Q: The target is shikimate kinase from Dehalococcoides mccartyi, with this sequence: MKIKNNIALIGFMGAGKSSVSKLLSERLGKTLVSTDACIETREGLSIISIFKEKGEDYFRQMESRVLEDLCRQSGQIIDCGGGIVMRPPNLSLMRLNCLVIYLESRPEDLEARLKNHTNRPLYNAERLDKMLKLLESRLPLYRAAANITISTHNKSCHEVCEEIEDKLREYENTSG

The starting minibinder is: MKRTADLDDRQIDEFLEEFEEYIEENREKGLDVFELLDKFVEENDYDFDSEDLYMRVEILFGDQ

A model of the two together, with the target as the first chain:
């Protein structure tokens, strides 16, 4: 299968999408774009203001419109917000126009990472449960969107980026 | 100005811990958590541009 004109990174919050997107953009010489930043530019409002004043449903609508506009272009690394998979038309757009890379967070790995690493733990049982439930609700969507899945467990963003490059080379060799 | 989208996991945890302290220190003001987030972001010169971090604030602190 040929590499599409764009590369899209998806994944749950804390998967390192932005750091990996930045490194990958530098290494491949592709333009980095952020769906969140594009939404703010389009709306003339901060993320906080959009969520407070217009709500999540509105934010997801703007996210879809931004994705449509980005998919008309090429040569991009698209750093996608964690919830971009929530709307089925977005999955179709990404699959048609992007090579989609899922930076995988497994519930057990997320749980281990978020427990007790400060003097004042942020994540009590209730908070952790909420995080895990959100991840579990999104997992099938991330998997459905992905062309390539890269585990982020116990890896630096540099290591994740190297694995992406290896997978891209494999992808080209099998397509070739 | 620091973009919140550029924070790594450790820096995100630091952000959230500092914001949790900020909520405690400003509890008597009667502001909701996202009004406090706006003020915290401004006072600390952040460009808050991450829906992921917004959702994490909502999960951690949204019922306070």
């Amino acid at each position: 299968m040929k590499i599409k004109n764009n590369i899209a990174l998806i994944g749950f919050m804390g998967a390192g999408k932005s750091s990996v997107s930045k490194l990958l953009s530098e290494r491949l010489g592709k333009t980095l774009v952020s769906t969140d930043a594009c939404i703010e530019t389009r709306e003339g409002l901060s993320i906080i203001s959009i969520f407070k004043e217009k709500g999540e449903d509105y934010f997801r609508q703007m996210e879809s419109r931004v994705l449509e506009d980005l998919c008309r272009q090429s040569g991009q690394i698209i750093d996608c917000g964690g919830g971009i998979v929530m709307r089925p038309p977005n999955l179709s757009l990404m699959r048609l126009n992007c090579l989609v890379i899922y930076l995988e967070s497994r519930p057990e790995d997320l749980e281990a990472r978020l427990k007790n690493h400060t003097n004042r733990p942020l994540y009590n049982a209730e908070r952790l449960d909420k995080m895990l439930k959100l991840l579990e609700s999104r997992l099938p969507l991330y998997r459905a969107a992905a062309n390539i899945t890269i585990s982020t467990h116990n890896k630096s963003c540099h290591e994740v980026c190297e694995e992406i490059e290896d997978k891209l080379r494999e992808y080209e060799n099998t397509s070739g | 100005m620091k973009r919140t989208a550029d924070l790594d996991d450790r820096q995100i945890d630091e952000f959230l811990e500092e914001f949790e302290e900020y909520i405690e220190e400003n509890r008597e003001k009667g502001l909701d958590v996202f009004e406090l987030l706006d003020k915290f972001v401004e006072e600390n010169d952040y460009d808050f541009d991450s829906e992921d971090l917004y959702m994490r604030v909502e999960i951690l602190f949204g019922d306070q």

A: Every structure here is a prediction, and every binding outcome is computed from those structures, not measured.

Q: For binding, is E to I at position 58 an improvement or a regression over the starting design?

A: A predicted regression, so the start remains the running best. Neither side chain at this spot in helix 3 makes a lasting contact with the target. Contacts shift around binder E51 and I59, but they don't clearly explain the loss.

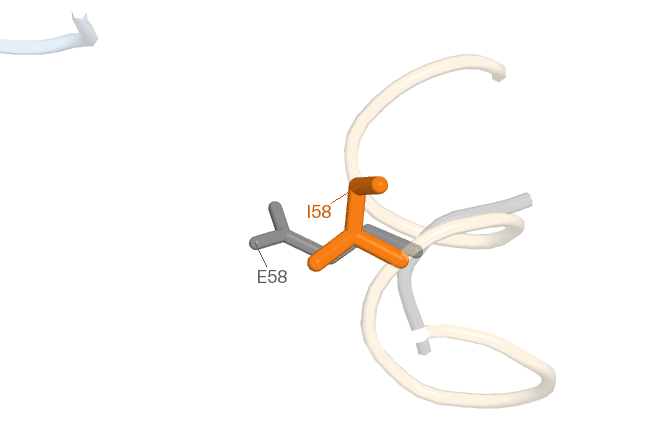
E to I at position 58, with the old side chain gray and the new one orange; target residues, blue in close-ups, are too distant to appear here. The close-ups each come from a single predicted structure, whose polar contacts are dashed; only those that persist from model to model count as bonds in the text.

Q: Do E to K at position 21 and D to P at position 52 together loosen the binder's hold?

A: Yes, the predicted hold is far weaker. Binder D52, in helix 3, forms a salt bridge with target K17 and a hydrogen bond to the backbone of target G82. Proline loses both, keeping only the packing against target M13. Binder K21 gives up a faint contact with target R120. The proline looks the likelier cause, though neither mutation is tried alone.

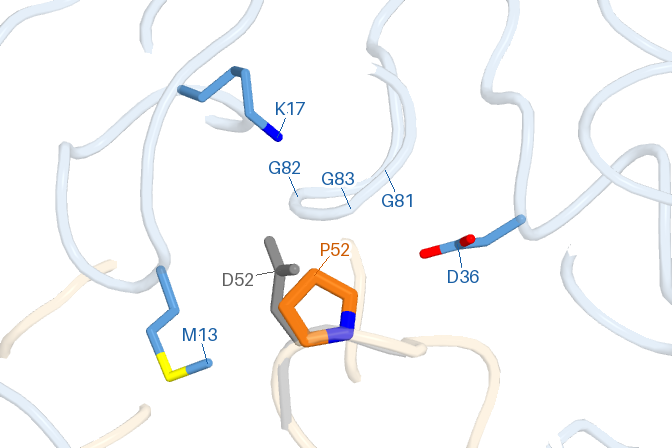
D to P at position 52, near target M13, K17 and G82.

Q: Should I worry about E to Y at position 17?

A: No, it seems to leave predicted binding alone, and it isn't kept. The glutamate in helix 1 only grazes target T118, R120 and L122. Tyrosine lies against all three and hydrogen bonds to T118 and the R120 backbone, so added contacts need not bring a gain.

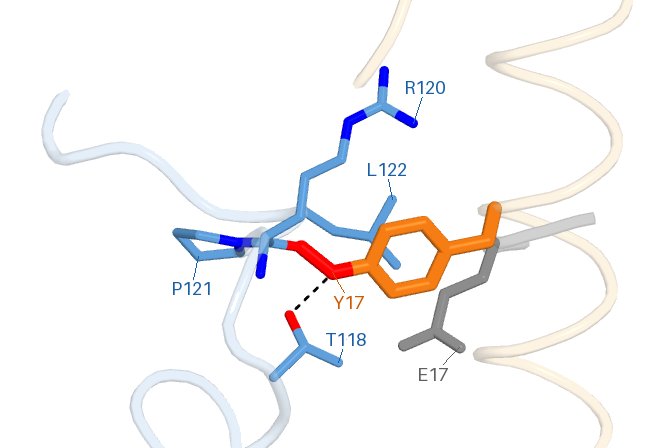
E to Y at position 17, beside target T118, R120, P121 and L122.

Q: Is E to D at position 51 a step up or down from the running best?

A: A step down in predicted binding. Binder E51, in helix 3, pairs with target R60 and hydrogen bonds to the backbone of target G82 and G83. Aspartate keeps the salt bridge but loses those glycine contacts and puts its charge near target D36. The shorter acid probably suffers repulsion there.

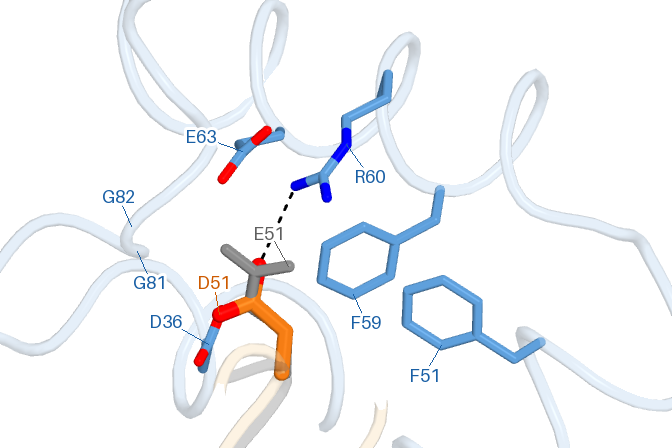
E to D at position 51, among target D36, R60, G81 and G82.

Q: Does the hold weaken with E to S at position 51 plus R to A at position 56?

A: Yes, the modelled hold is reduced. Serine trades the links to target R60 and the glycine loop for a side-chain hydrogen bond to target D36. Alanine, also in helix 3, loses the arginine's hydrogen bonds to target Y123 and the M13 backbone, and most of its packing. Either mutation could be responsible.

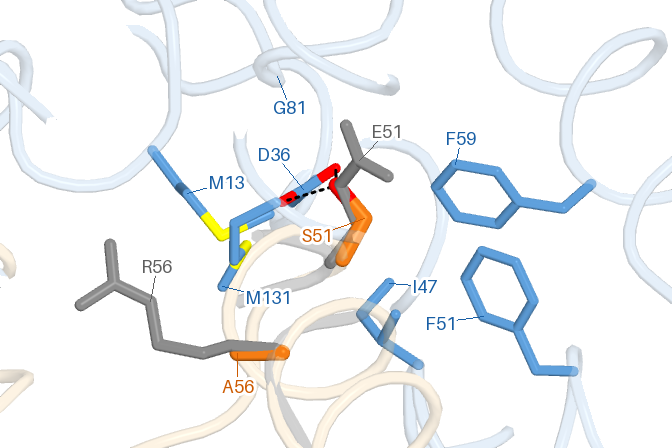
E to S at position 51 and R to A at position 56, with target M13, D36, F59 and M131.

Q: Is there cause for concern in E to D at position 21 with R to A at position 56?

A: Yes, binding is predicted to worsen. Binder D21 gains a salt bridge to target R120. Binder A56 still touches target M13 and M131 but lacks the arginine's hydrogen bonds. Both candidates with this alanine fare worse, which casts suspicion on it without isolating it.

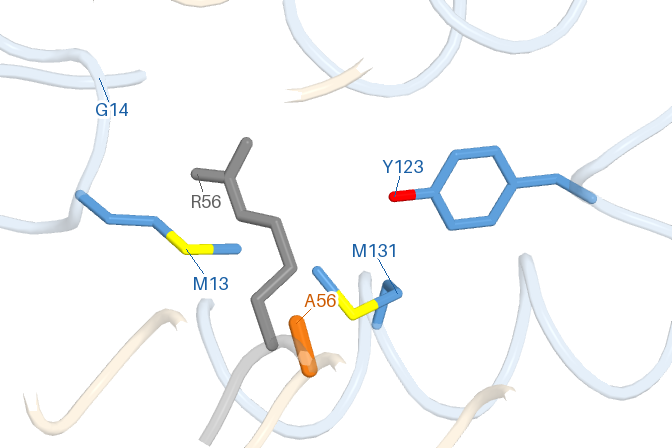
R to A at position 56, near target M13, Y123 and M131.

Q: Is S to H at position 50 an improvement or a regression?

A: A large predicted regression. The serine, in the loop just before helix 3, only brushes target D36 and I47. Histidine does likewise and also skims target M13. These contacts don't explain so large a drop.

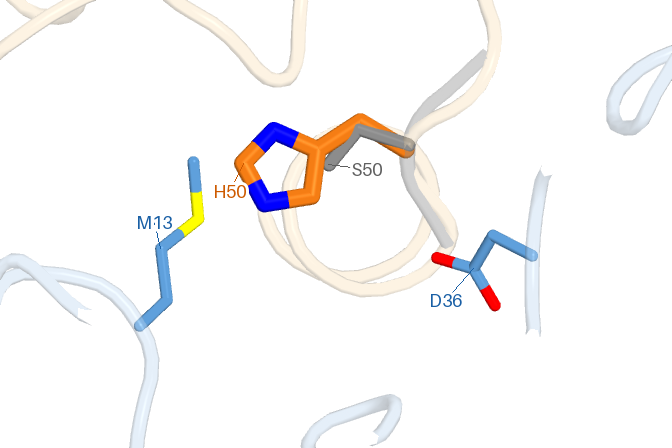
S to H at position 50, with target M13 and D36.

Q: Do R to E at position 10 and E to S at position 51 reduce the grip on the target?

A: No, the predicted grip becomes firmer, and this candidate is the new running best. Binder R10, in helix 1, has no stable partner, whereas E10 approaches target R120, and nearby binder D13 gains a salt bridge to that arginine. Binder S51 again gives up target R60 and hydrogen bonds to target D36. A more acidic helix 1 plausibly suits this basic patch, but the credit belongs to the pair.

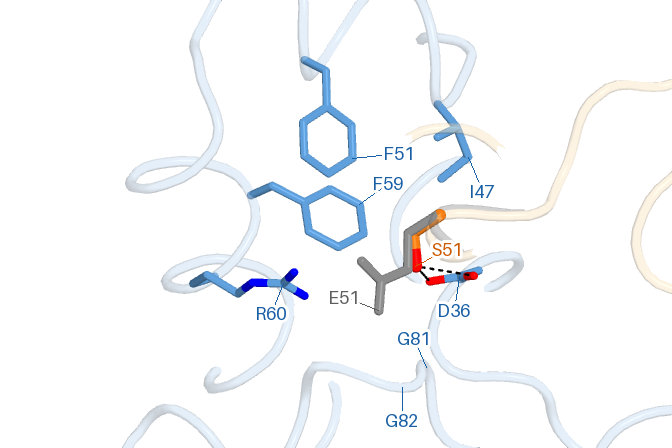
E to S at position 51, among target D36, F51, F59 and R60.

Q: Should S to W at position 51 worry me?

A: Yes, binding is predicted to worsen sharply. Tryptophan reaches target I47 and E56 but loses the serine's side-chain hydrogen bond to target D36. Neighboring binder D52 also swaps its salt bridge from target K17 to R138, suggesting that the bulky ring disturbs how helix 3 sits.

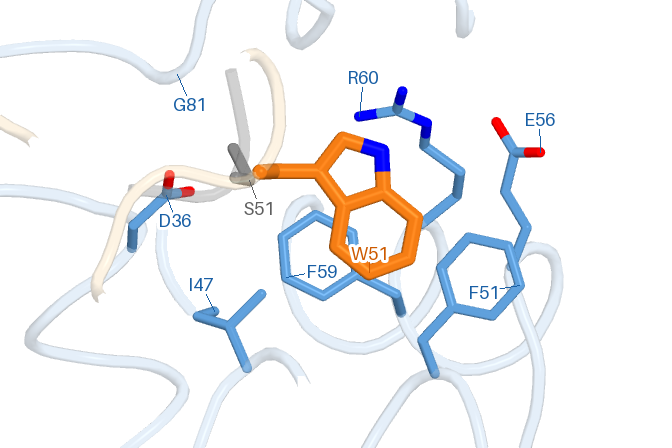
S to W at position 51, beside target D36, I47, F51, E56 and F59.

Q: How does F to Y at position 48 with I to Y at position 59 compare with the running best?

A: It is a predicted regression. Either ring at binder loop position 48 rests on target I48. In helix 3, binder I59 lies against target K130 and M131, while Y59 meets target L134 instead, and binder L60 loses target Y123. That rearranged packing may be the cost, though the mutations aren't separated.

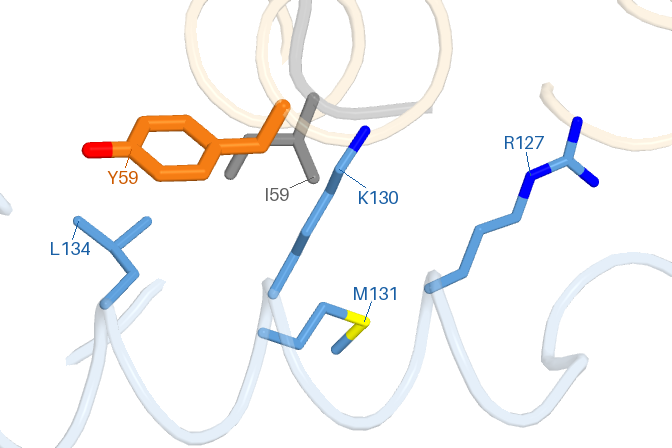
I to Y at position 59, near target K130, M131 and L134.

Q: Does D to E at position 38 loosen the hold?

A: No, the computed hold is about the same, and the aspartate stays. Both acids reach from helix 2 to form a salt bridge with target K52. Glutamate adds contact with target I48, while helix 1 loses salt bridges to target R120, so the changes may offset each other.

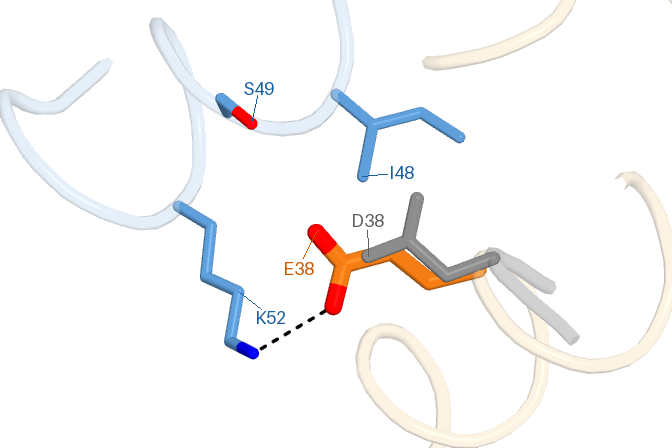
D to E at position 38, with target I48, S49 and K52.

Q: Should I be wary of S to N at position 50 with R to A at position 56?

A: Yes, binding is expected to weaken. Asparagine, like serine, hardly meets target D36 and I47. Alanine again keeps contact with target M13 and M131 but forfeits the hydrogen bonds. This fits a useful role for binder R56, although position 50 may contribute too.

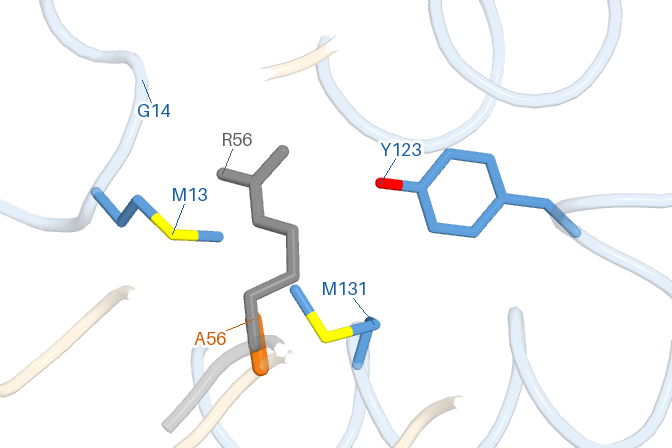
R to A at position 56, beside target M13, G14, Y123 and M131.

Q: Is Y to M at position 54 a gain or a loss?

A: A gain in predicted binding, and it joins the running best. The tyrosine in helix 3 contacts target I48 and F51. Methionine keeps both and adds target I47, while binder F34 also reaches target I48 and several salt bridges rearrange. A flexible nonpolar chain probably fits this hydrophobic patch better than a rigid ring.

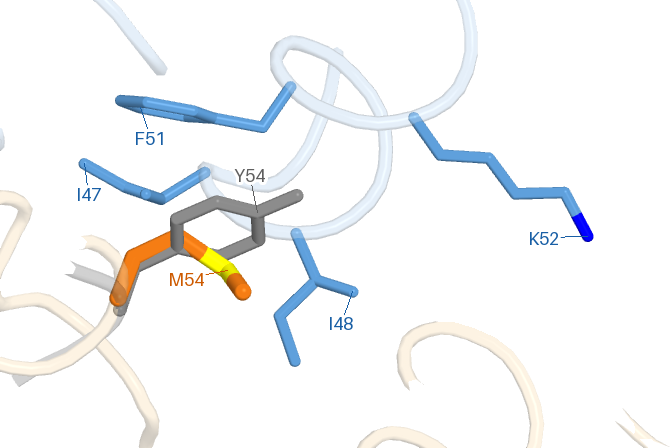
Y to M at position 54, against target I47, I48 and F51.

Q: Does M to W at position 55 reduce how well the binder holds on?

A: Yes, the predicted hold is reduced. Binder M55, in helix 3, sits against target F51 and E56. Tryptophan retains both and extends to target R138. The ring may be too bulky for this partly charged site, but the contacts show no clear cause.

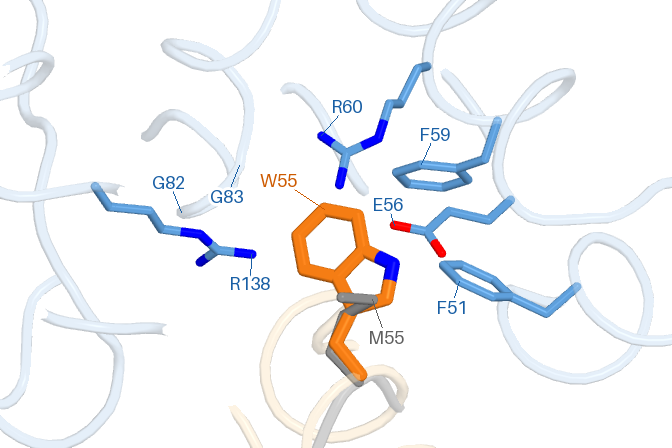
M to W at position 55, among target F51, E56, R60 and R138.

Q: Need I worry about S to V at position 51?

A: Yes, predicted binding declines. Valine keeps the backbone hydrogen bond to target D36 and the packing against target F51 and F59, but it has no hydroxyl to offer D36. Placing a nonpolar group against that acid is the likely penalty.

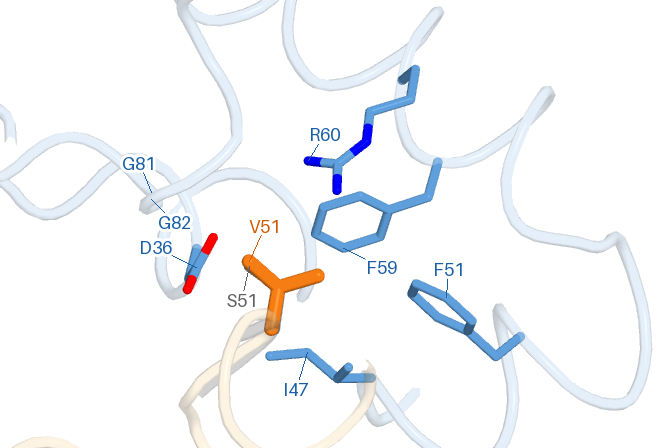
S to V at position 51, near target D36, F51 and F59.

Q: Is L to R at position 37 an improvement or a regression?

A: A large regression in the predictions. Both side chains reach from helix 2 to target I48, but with arginine, binder F34 loses target I48 and F51, and binder D32 loses its salt bridge to target K52. A charge in this hydrophobic cluster seems to unsettle its neighbors.

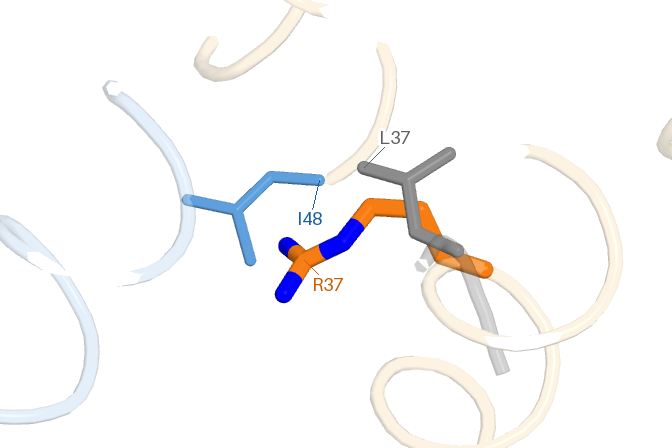
L to R at position 37, beside target I48.

Q: Does M to E at position 55 weaken the grip?

A: No, the modelled grip is essentially unaffected, and methionine stays. Glutamate exchanges packing against target F51 and E56 for salt bridges with target R60 and R138, while sitting near the like charge of E56. The gains and costs plausibly cancel.

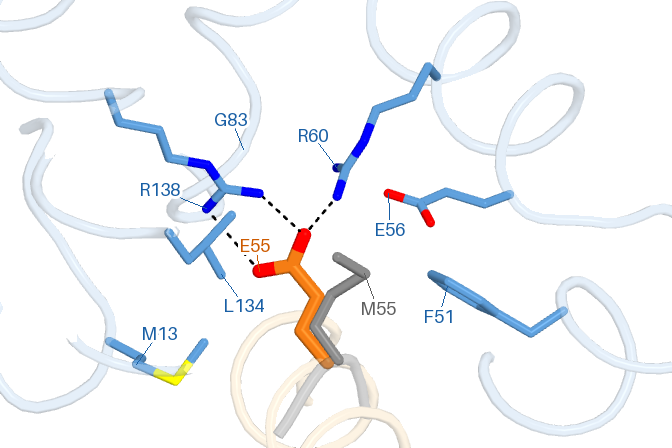
M to E at position 55, with target F51, E56, R60 and R138.

Q: Should I be concerned about E to I at position 58 on the current running best?

A: No, it is predicted to enhance binding, and it is carried forward. Glutamate only grazes target F51, whereas isoleucine settles against the ring. Binder D13 also gains a hydrogen bond to target Y123. The same mutation hurts the starting design, where it finds no partner. Perhaps binder M54, a helical turn away, lets it reach F51, though positions 10 and 51 also differ now.

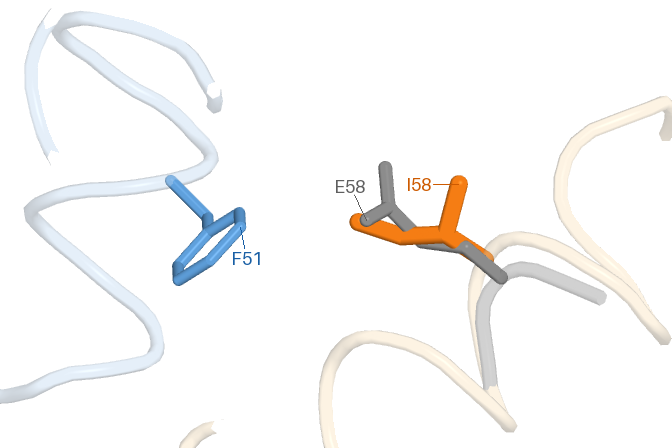
E to I at position 58, next to target F51.

Q: Does R to F at position 56 come out ahead of the running best or behind it?

A: Behind it in predicted binding, so arginine stays. Here binder R56 lies against target F12, M13 and M131. Phenylalanine keeps these and adds target L134, while binder D6 loses a hydrogen bond to target S18 and binder S51 loses contact with target I47. The rigid ring may shift the binder, but its own contacts don't explain the loss.

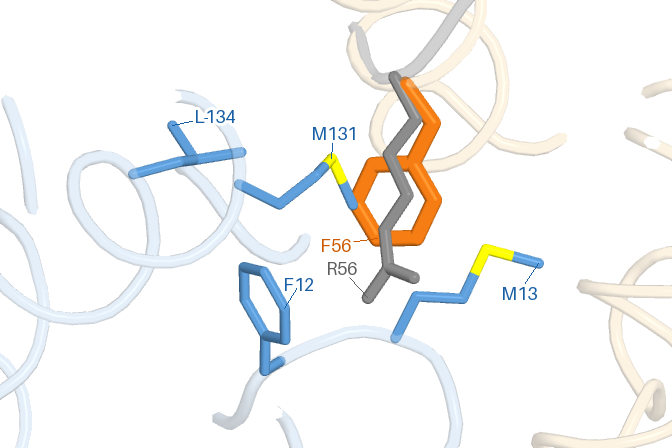
R to F at position 56, among target F12, M13, M131 and L134.

Q: Which candidate is best overall?

A: The one combining R to E at position 10, E to S at position 51, Y to M at position 54 and E to I at position 58. It is predicted to bind far better than the start, with a confidently modelled interface.

Its sequence is: MKRTADLDDEQIDEFLEEFEEYIEENREKGLDVFELLDKFVEENDYDFDSSDLMMRVIILFGDQ

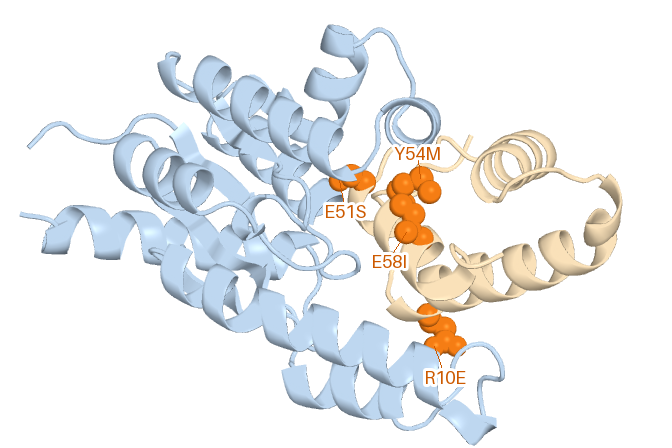
The final complex, with the target pale blue, the binder pale orange and the side chains that differ from the start as orange spheres.

Q: What does this target want from a binder?

A: The predictions favor nonpolar cover over target I47, I48 and F51, supplied by binder F34, L37, F48, M54 and, in this setting, I58. Binder I59, L60 and F61 cover a second surface around target L122, Y123, R127 and M131. Acids on helix 1 face target R113, R120 and R127.

In the binder's helix 3, the favored design has a small hydrogen-bonding serine at 51 for target D36, an aspartate at 52 within reach of target K17 or R138, and an arginine at 56 along target M13. Position 55 accepts methionine or glutamate.

The predictions argue against arginine at binder position 37, histidine at 50, aspartate, valine or tryptophan at 51, tryptophan at 55 and phenylalanine at 56. Proline at 52, alanine at 56 and tyrosine at 59 also look unfavorable, though they appear only in paired mutations.